# Mutations in a minibinder directed at a probable subtilase-type protease inhibitor

The target is a probable subtilase-type protease inhibitor.

Target sequence: MLRRSAAISAATLLCLAGAAGTAEAGSTSLYAPSAVVLSVGKGTDSGAFTVLRAATLSCMPGPSGTHPAPKAACAELKAGFAGGGFEGLLASPNPDRACPQHFDPVTVTLDGVWEGTRTSWQYTFSNACVMGVTLNGGEAFAF

Starting binder sequence: NKELVKELKKMIKKMKKELKKKGKFDDMWDKLFKDLKKFLKEQEDEDNPEPLEEFSEAVYELYQKVINQ

Predicted structure:
């Protein structure tokens, strides 16, 4: 449209229009996307992995996607991000709830772009009980 | 961007076919694939290829997980 980066950034359809048209006229967009595919599956990150559930989540532009609670999920990912990973999601486990100690691994994955950078993060829990204790009611993988 | 969008749409089609073959295709997958295709369509017309190229790995990773289960 002219294809002016700002007006077009089809991305602006979602949020930037509401932000009063802020992008510069230059060819480089200040838009740093945060859009990922989240999955939960059985198995490990390096072994046999069977996808049980997956969702799209776009936080910038956004929040949107197939995730059932995109606003809360995006807030949690933003708070949990620590320089290339999302270890903050693991930081507040439920106090000492007893879990069975059997090994039936569950892995969560995040792949996509976060703040303009290609991002891939995953974590394997020894079983579903441990996942629930560790994520402690978090929204990011609650789909 | 046009060729990459075409390749990613092929991956989505193959994932859908595999999920149907295994009886796993459901409303969650349908919505997810529709959302991915919407993003691909939006990126097809963009001048900057970088967002699509960077996100394409997410589609590729999902593809590997679906096809190899």
């Amino acid at each position: 449209m002219l294809r002016r980066s700002a007006a077009i950034s089809a991305a602006t359809l979602l949020c930037l229009a509401g932000a009063a048209g802020t992008a510069e006229a230059g060819s480089t967009s200040l838009y740093a996307p945060s859009a990922v595919v989240l999955s939960v599956g059985k198995g490990t990150d390096s072994g046999a992995f069977t996808v049980l559930r997956a969702a799209t989540l776009s936080c910038m532009p956004g929040p949107s996607g197939t995730h059932p609670a995109p606003k809360a999920a995006c807030a949690e990912l933003k708070a949990g991000f620590a320089g290339g990973g999302f270890e903050g999601l693991l930081a507040s486990p439920n106090p000492d709830r007893a879990c069975p100690q059997h090994f039936d691994p569950v892995t969560v994955t995040l792949d996509g772009v976060w703040e303009g950078t290609r991002t891939s993060w995953q974590y394997t829990f020894s079983n579903a009980c441990v996942m629930g204790v560790t994520l402690n009611g978090g929204e990011a993988f609650a789909f | 961007n046009k060729e990459l969008v075409k390749e990613l749409k092929k991956m989505i089609k193959k994932m859908k076919k595999e999920l149907k073959k295994k009886g796993k295709f459901d409303d969650m997958w349908d919505k997810l694939f529709k959302d991915l295709k919407k993003f691909l369509k939006e990126q097809e017309d963009e001048d900057n290829p970088e967002p699509l190229e960077e996100f394409s790995e997410a589609v590729y990773e999902l593809y590997q997980k679906v096809i190899n289960q």

Nothing here is measured in a laboratory: structures and outcomes alike are computed predictions.

## p.Glu54Ala

The binder mutation p.Glu54Ala is predicted to be advantageous, and the variant becomes the parent. In the binder's third helix, Glu54 only grazes the target's Gly112, Val113 and Gly116 to Arg118, whereas alanine packs against that arginine. Binder Phe39 and Gln43 gain contacts with target Ala35 and Tyr31, respectively, although some packing is lost elsewhere. A short side chain may let the helix settle more comfortably here.

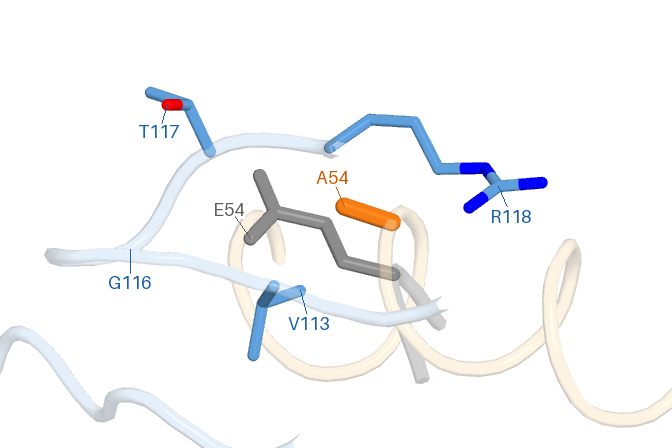
The p.Glu54Ala site, with the old side chain in gray, the new one in orange and target Val113, Gly116, Thr117 and Arg118 in blue. In every panel, a dashed line is a polar contact in that particular model; some don't hold up in repeat predictions, and the text doesn't count them.

## p.Met28Ile

With p.Met28Ile, the modelled interaction gets much weaker, so the parent is retained. Met28, in the binder's second helix, lies against target Arg53 and Ala54. Isoleucine meets target Leu52 instead, the binder shifts, and its Gln43 loses the hydrogen bond to target Tyr31. Methionine's long, flexible chain probably fits this strand better than a branched one.

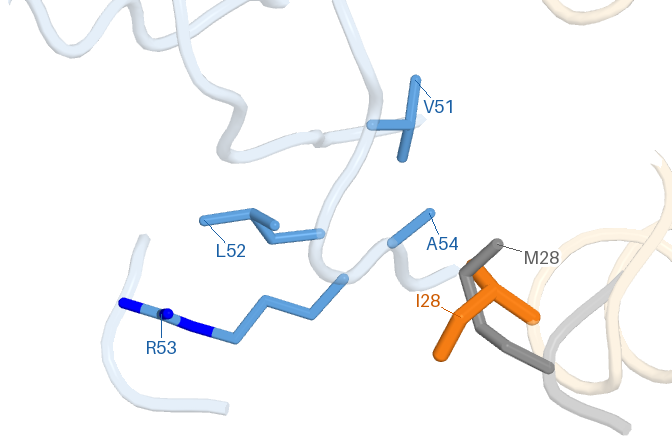
The p.Met28Ile site beside target Val51 to Ala54, with the old binder overlaid on the new pose.

## p.Leu32Ile

The modelled interaction gets stronger with p.Leu32Ile, which is carried forward. Leu32, also in the second helix, covers target Ala54, Ala55 and Thr56, while isoleucine keeps only Thr56. As the binder repositions, its Lys31, Pro51 and Ala54 gain packing on target Thr66, Val113 and Gly112, respectively, and a few other contacts lapse. The benefit may come from how the whole binder sits, since the mutated residue itself touches less.

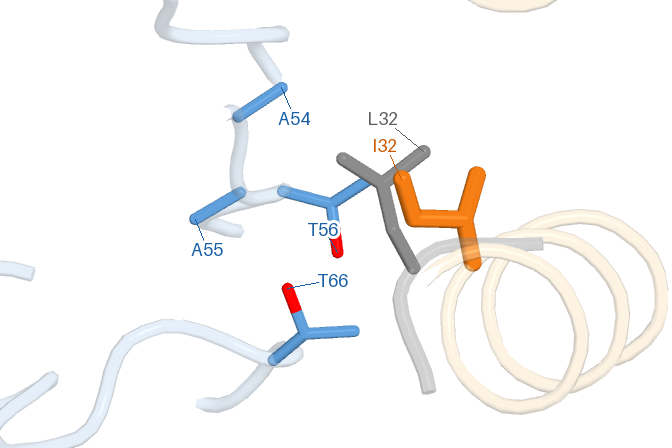
The p.Leu32Ile site with target Ala54, Ala55, Thr56 and Thr66.

## p.Met28Asn/p.Glu46Asp/p.Phe55Tyr/p.Leu62Asp

This combination is predicted to be severely damaging and is discarded. Binder Asn28 scarcely reaches target Ala54, and Asp62 gives up the leucine's packing on target Val37, Val51 and Ala54. Binder Tyr55 preserves the phenylalanine's contacts, while Asp46, in a loop, trades target Tyr31 for hydrogen bonds to Ser29 and the Leu30 backbone. Placing a charge against a nonpolar patch is a plausible cost, but no single mutation can be blamed.

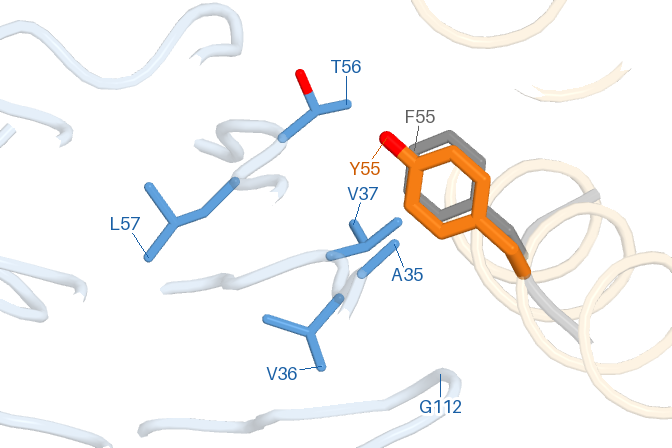
The p.Phe55Tyr site with target Ala35, Val36, Val37, Thr56, Leu57 and Gly112.

## p.Ile32Val

The mutation p.Ile32Val makes the modelled interaction far weaker, and isoleucine stays. Valine, one carbon shorter, no longer packs on target Thr56. The binder moves and loses the contacts it gained at target Thr66, Gly112 and Val113, and new packing by its Trp29 and Asp35 does not compensate. This position appears to need the reach of the longer side chain.

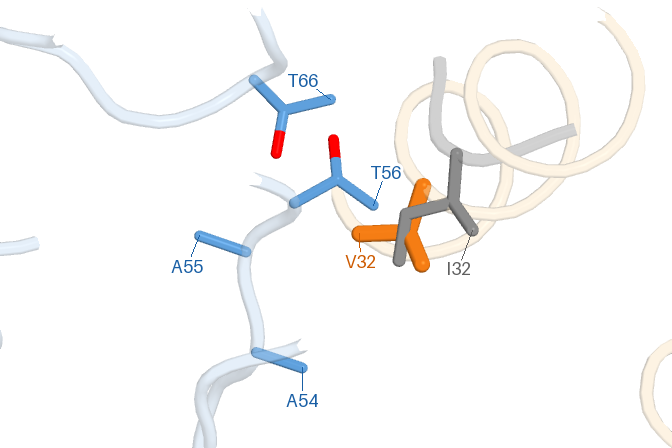
The p.Ile32Val site with target Ala54, Ala55, Thr56 and Thr66.

## p.Glu53Gly/p.Ala54Arg/p.Glu57Gln/p.Ala58Leu

Together these third-helix mutations are predicted to be highly damaging, and the parent stands. The variant cannot be placed reliably on the target, so its contacts are unknown. In the parent, binder Ala54 and Ala58 lie close against the target, Glu57 pairs with target Arg118, and Glu53 only brushes that residue. Crowding at the alanine sites, charge repulsion and a helix loosened by glycine are all possible causes.

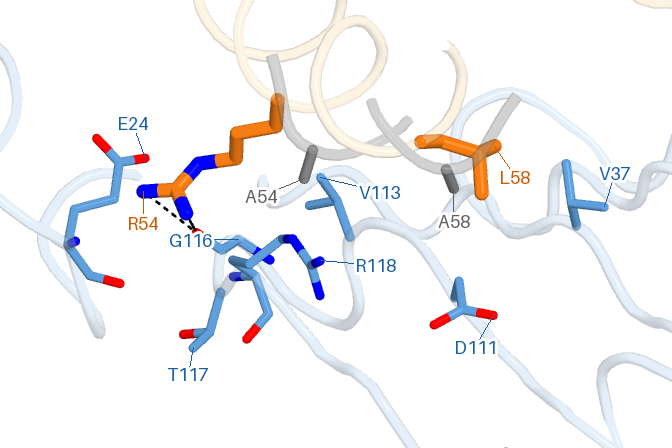
The p.Ala54Arg and p.Ala58Leu sites, with target residues including Val37, Asp111, Val113 and Arg118.

## p.Lys9Ile/p.Trp29Leu/p.Phe39Ser/p.Ser56Ala

These mutations are jointly predicted to be advantageous, and all pass into the new parent. Binder positions 9, 29 and 56, one in each helix, make no lasting target contact before or after, and Ser39 abandons the phenylalanine's packing on target Pro33 and Ala35. In the adjusted pose, binder Ile32 adds target Ala54, while packing by binder Lys31 and Ala54 is reduced. The contacts do not explain the gain, which may arise within the binder's own fold.

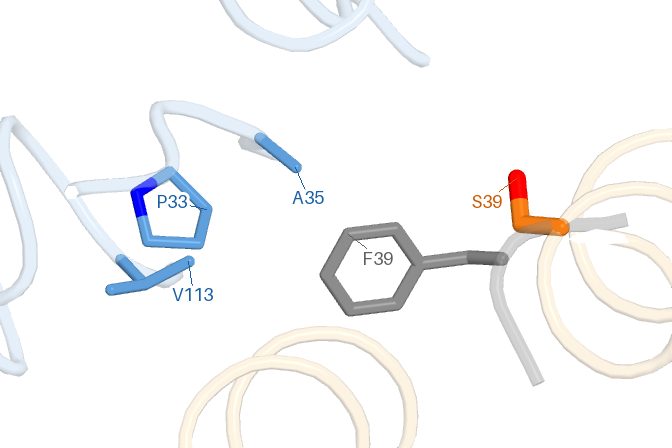
The p.Phe39Ser site with target Pro33, Ala35 and Val113.

## p.Ala58His

A much weaker modelled interaction follows from p.Ala58His, which is not kept. Binder Ala58 rests on target Val37 and Asp111. Histidine touches both and adds Gly112, but the binder is displaced and its Phe55 leaves target Val36. The ring probably props apart surfaces that a methyl group allows to meet.

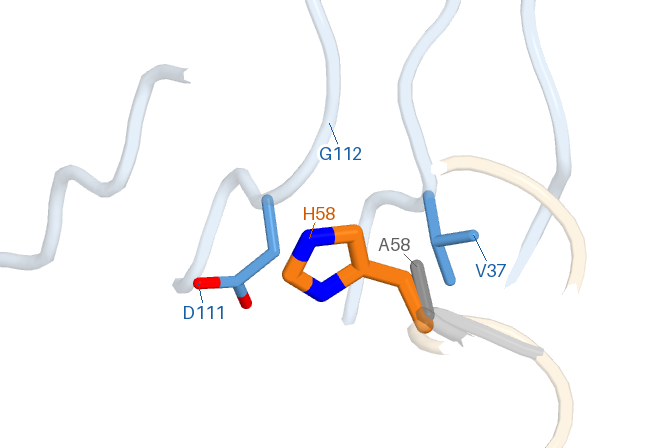
The p.Ala58His site near target Val37, Asp111 and Gly112, with the old binder overlaid on the new pose.

## p.Val66Ile

The mutation p.Val66Ile is predicted to be tolerated, with no clear gain, so the parent is unchanged. Near the end of the binder's third helix, either residue packs on target Val51. The pose moves, but the extra carbon finds no new partner.

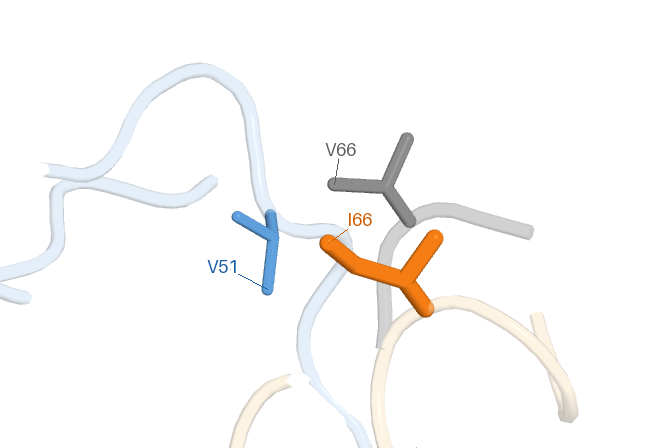
The p.Val66Ile site with target Val51.

## p.Glu57Gln

The modelled interaction is essentially unchanged by p.Glu57Gln, and glutamate is retained. Neutral glutamine loses the salt bridge to target Arg118 and remains only loosely in touch with it. That bridge seems dispensable, perhaps because binder Glu61 can pair with the same arginine.

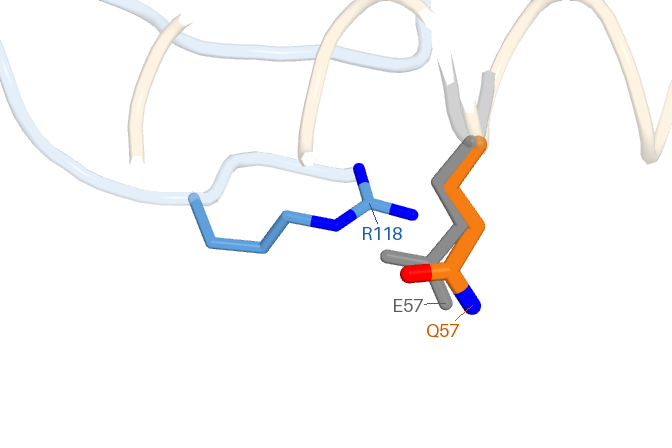
The p.Glu57Gln site with target Arg118.

## p.Ala58Tyr

For p.Ala58Tyr, the predicted effect is severely damaging, and the parent remains. No dependable pose emerges once tyrosine replaces the alanine facing target Val37 and Asp111. As with histidine, the likely explanation is too little room for a ring.

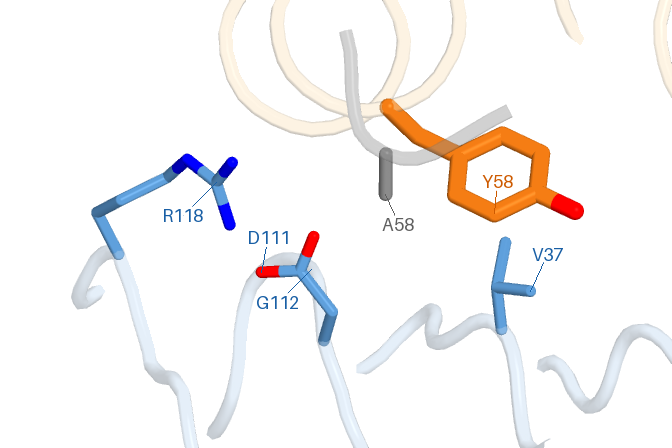
The p.Ala58Tyr variant overlaid on the parent's pose, with target Val37, Asp111, Gly112 and Arg118.

## p.Phe55Leu

The modelled interaction gets weaker with p.Phe55Leu, which is set aside. Binder Phe55 spans target Ala35, Val36 and Thr56, but leucine reaches only the first two. The pose shifts, and binder Leu62 loses target Val37. Hydrophobicity alone appears insufficient: the broad ring probably helps bridge these strands.

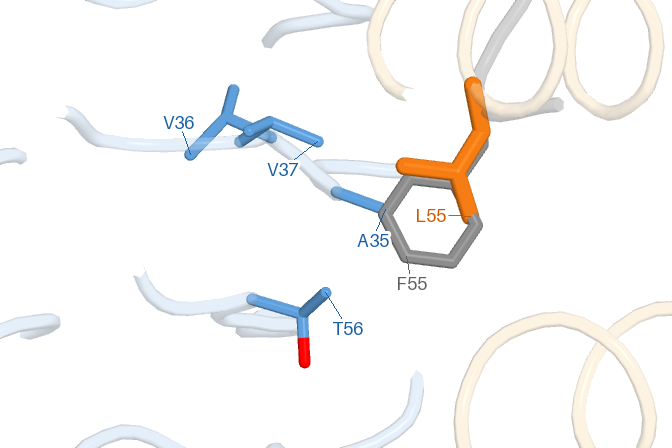
The p.Phe55Leu site with target Ala35, Val36, Val37 and Thr56.

## p.Ile32Val/p.Asp35Asn/p.Ala54Leu/p.Phe55His

This variant is predicted to be strongly damaging and goes no further. Binder Val32 keeps target Thr56 but loses Ala54, and His55 forfeits the phenylalanine's packing. Binder Asn35 preserves the aspartate's hydrogen bond to target Thr56 and its contact with Thr66, while Leu54 gains target Val113. Reduced packing at binder positions 32 and 55 fits the earlier single mutations, though their shares cannot be separated here.

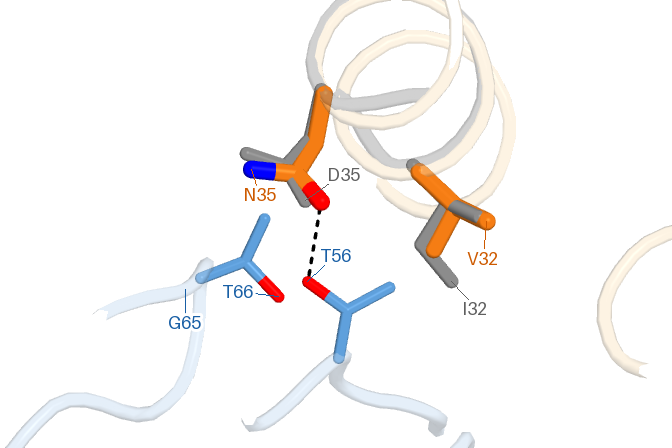
The p.Asp35Asn and p.Ile32Val sites near target Thr56, Gly65 and Thr66, with the old binder overlaid on the new pose.

## p.Lys31Arg/p.Glu57Leu/p.Leu62Met/p.Lys65Asn

These changes weaken the modelled interaction, so the parent is kept. The binder adopts a different pose, in which its Arg31, replacing a lysine that grazed target Thr66, forms a salt bridge with target Asp111. Binder Met62 retains target Val37 but exchanges Val51 and Ala54 for Gly112. Binder Leu57 loses target Arg118, and Asn65 loses target Phe49 and Val51. The new bridge apparently cannot repay the loss of the original arrangement.

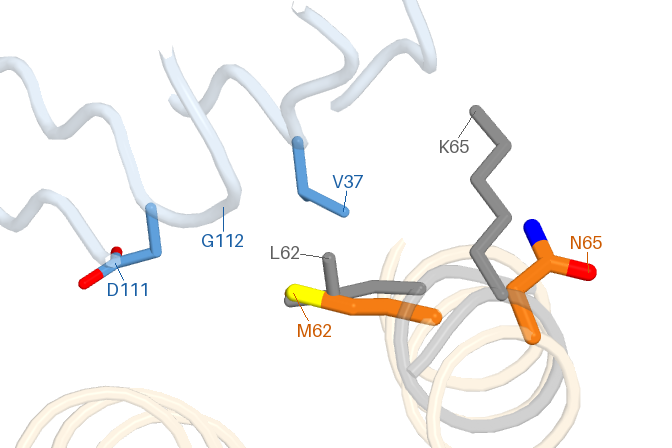
The p.Leu62Met and p.Lys65Asn sites, with target Val37, Asp111 and Gly112 and the old binder overlaid on the new pose.

## p.Phe25Leu/p.Asp30Glu/p.Glu46Asp/p.Glu61Asn

The set is predicted to be tolerated, but does not displace the parent. Binder positions 25 and 30 have no persistent target contact in either form, and position 46 loses only a marginal one with target Tyr31. Binder Asn61 removes both a salt bridge to target Arg118 and a negative charge near target Asp111, effects that may cancel. Binder Phe55 also picks up target Val37.

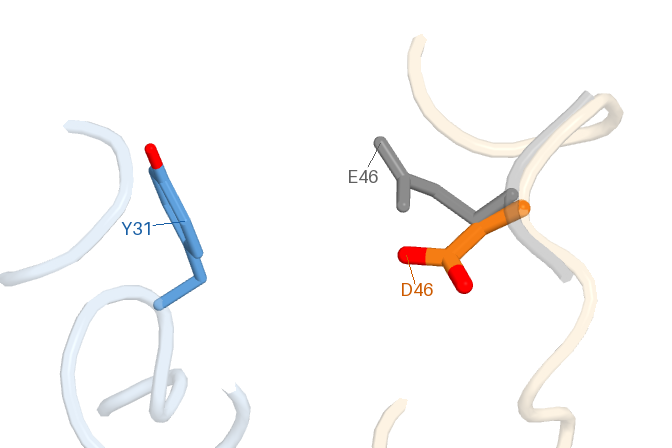
The p.Glu46Asp site with target Tyr31.

## p.Ile32Thr

With p.Ile32Thr the modelled interaction becomes far weaker, and the mutation is dropped. Threonine holds target Thr56 but loses Ala54, and the binder shifts. Like valine, it branches as isoleucine does but is shorter, suggesting that branching without sufficient nonpolar bulk is inadequate.

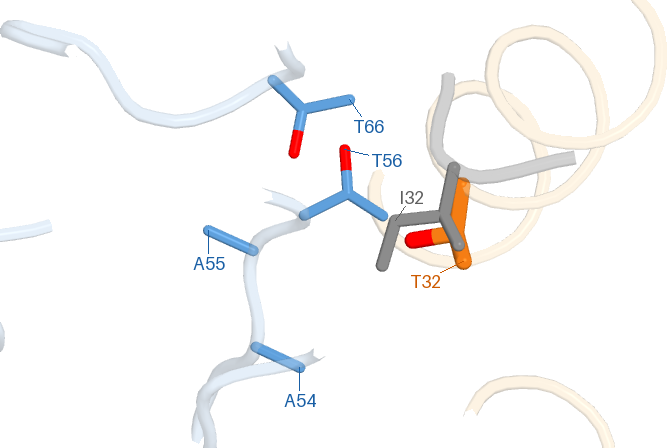
The p.Ile32Thr site with target Ala54, Ala55, Thr56 and Thr66.

## p.Val66Arg

The mutation p.Val66Arg is predicted to be tolerated, leaving the parent in place. Arginine still packs on target Val51, presumably through its aliphatic stem, with the charge free to face solvent. Together with the isoleucine variant, this suggests a permissive position at the interface edge.

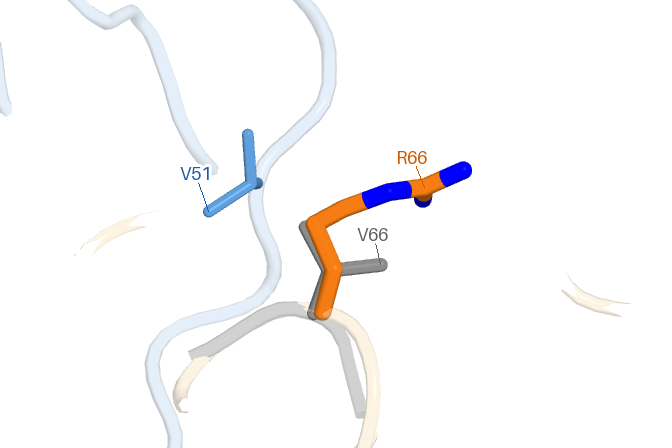
The p.Val66Arg site with target Val51.

## p.Met28Ile/p.Lys31Leu/p.Val59Leu/p.Lys65Tyr

The predicted effect of this group is severely damaging, and it is rejected. The complex has no trustworthy pose. In the parent, binder Lys31 and Val59 hardly touch the target, whereas Met28 packs on target Arg53 and Ala54, and Lys65 on target Phe49 and Val51. Because p.Met28Ile is damaging alone in an earlier parent, it may contribute, but the others remain untested singly.

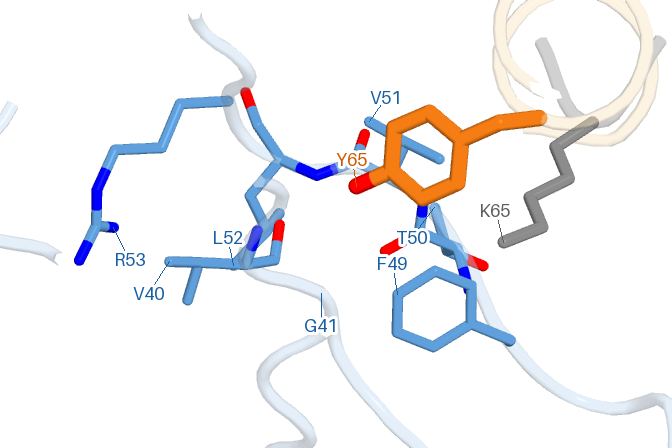
The p.Lys65Tyr site overlaid on the parent's pose, with target residues including Phe49 to Arg53.

## p.Asp35Ser/p.Phe55Asn/p.Glu57His/p.Lys65Glu

These mutations are predicted to be highly damaging, so the parent persists. Again the binder finds no reliable placement. The variant replaces the binder's hydrogen-bonding partner for target Thr56, its ring on target Ala35 and Val36, a partner for target Arg118, and its lysine on target Phe49 and Val51. Loss of the ring is a plausible contributor, though not isolated here.

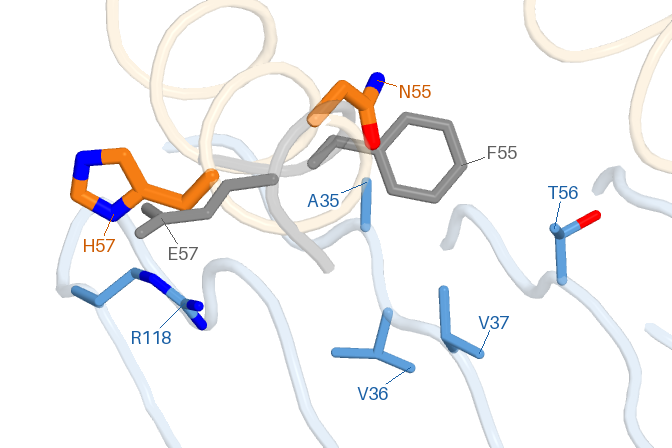
The p.Phe55Asn and p.Glu57His sites overlaid on the parent's pose, with target Ala35, Val36, Val37, Thr56 and Arg118.

## The resulting design and the target's preferences

The best design carries p.Lys9Ile/p.Trp29Leu/p.Leu32Ile/p.Phe39Ser/p.Glu54Ala/p.Ser56Ala. Its modelled interaction is much stronger than that of the starting binder, and its interface is predicted with confidence.

Final binder sequence: NKELVKELIKMIKKMKKELKKKGKFDDMLDKIFKDLKKSLKEQEDEDNPEPLEAFAEAVYELYQKVINQ

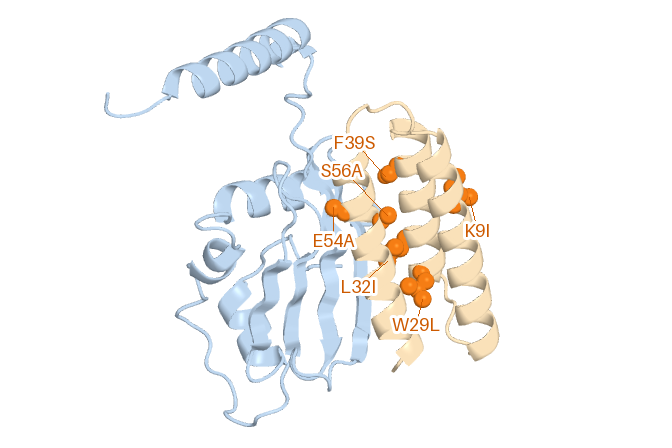
The final complex, with the target in pale blue, the binder in pale orange and side chains that differ from the start as orange spheres.

The predictions favor closely fitted nonpolar side chains, presented by the binder's second and third helices to the target's strands. The clearest preferences are for flexible Met28 on target Arg53 and Ala54, Ile32 on target Ala54 and Thr56, and aromatic Phe55 across target Ala35, Val36 and Thr56. Small size is favored at binder position 58, against target Val37 and Asp111, and alanine is preferred to glutamate at binder position 54.

Binder Leu62 on target Val37, Val51 and Ala54, Lys65 on target Phe49 and Val51, and the hydrogen bond from binder Asp35 to target Thr56 are prudent to keep, although they are changed only in combinations. Binder Pro51 and Gln69 also contact the target but are untested. Binder position 66 accepts varied side chains, and either salt bridge to target Arg118 appears expendable while the other glutamate remains.

The changes to avoid in the binder, on these predictions, are isoleucine at position 28, a shorter residue at 32, loss of the phenyl ring at 55 and a bulky ring at 58.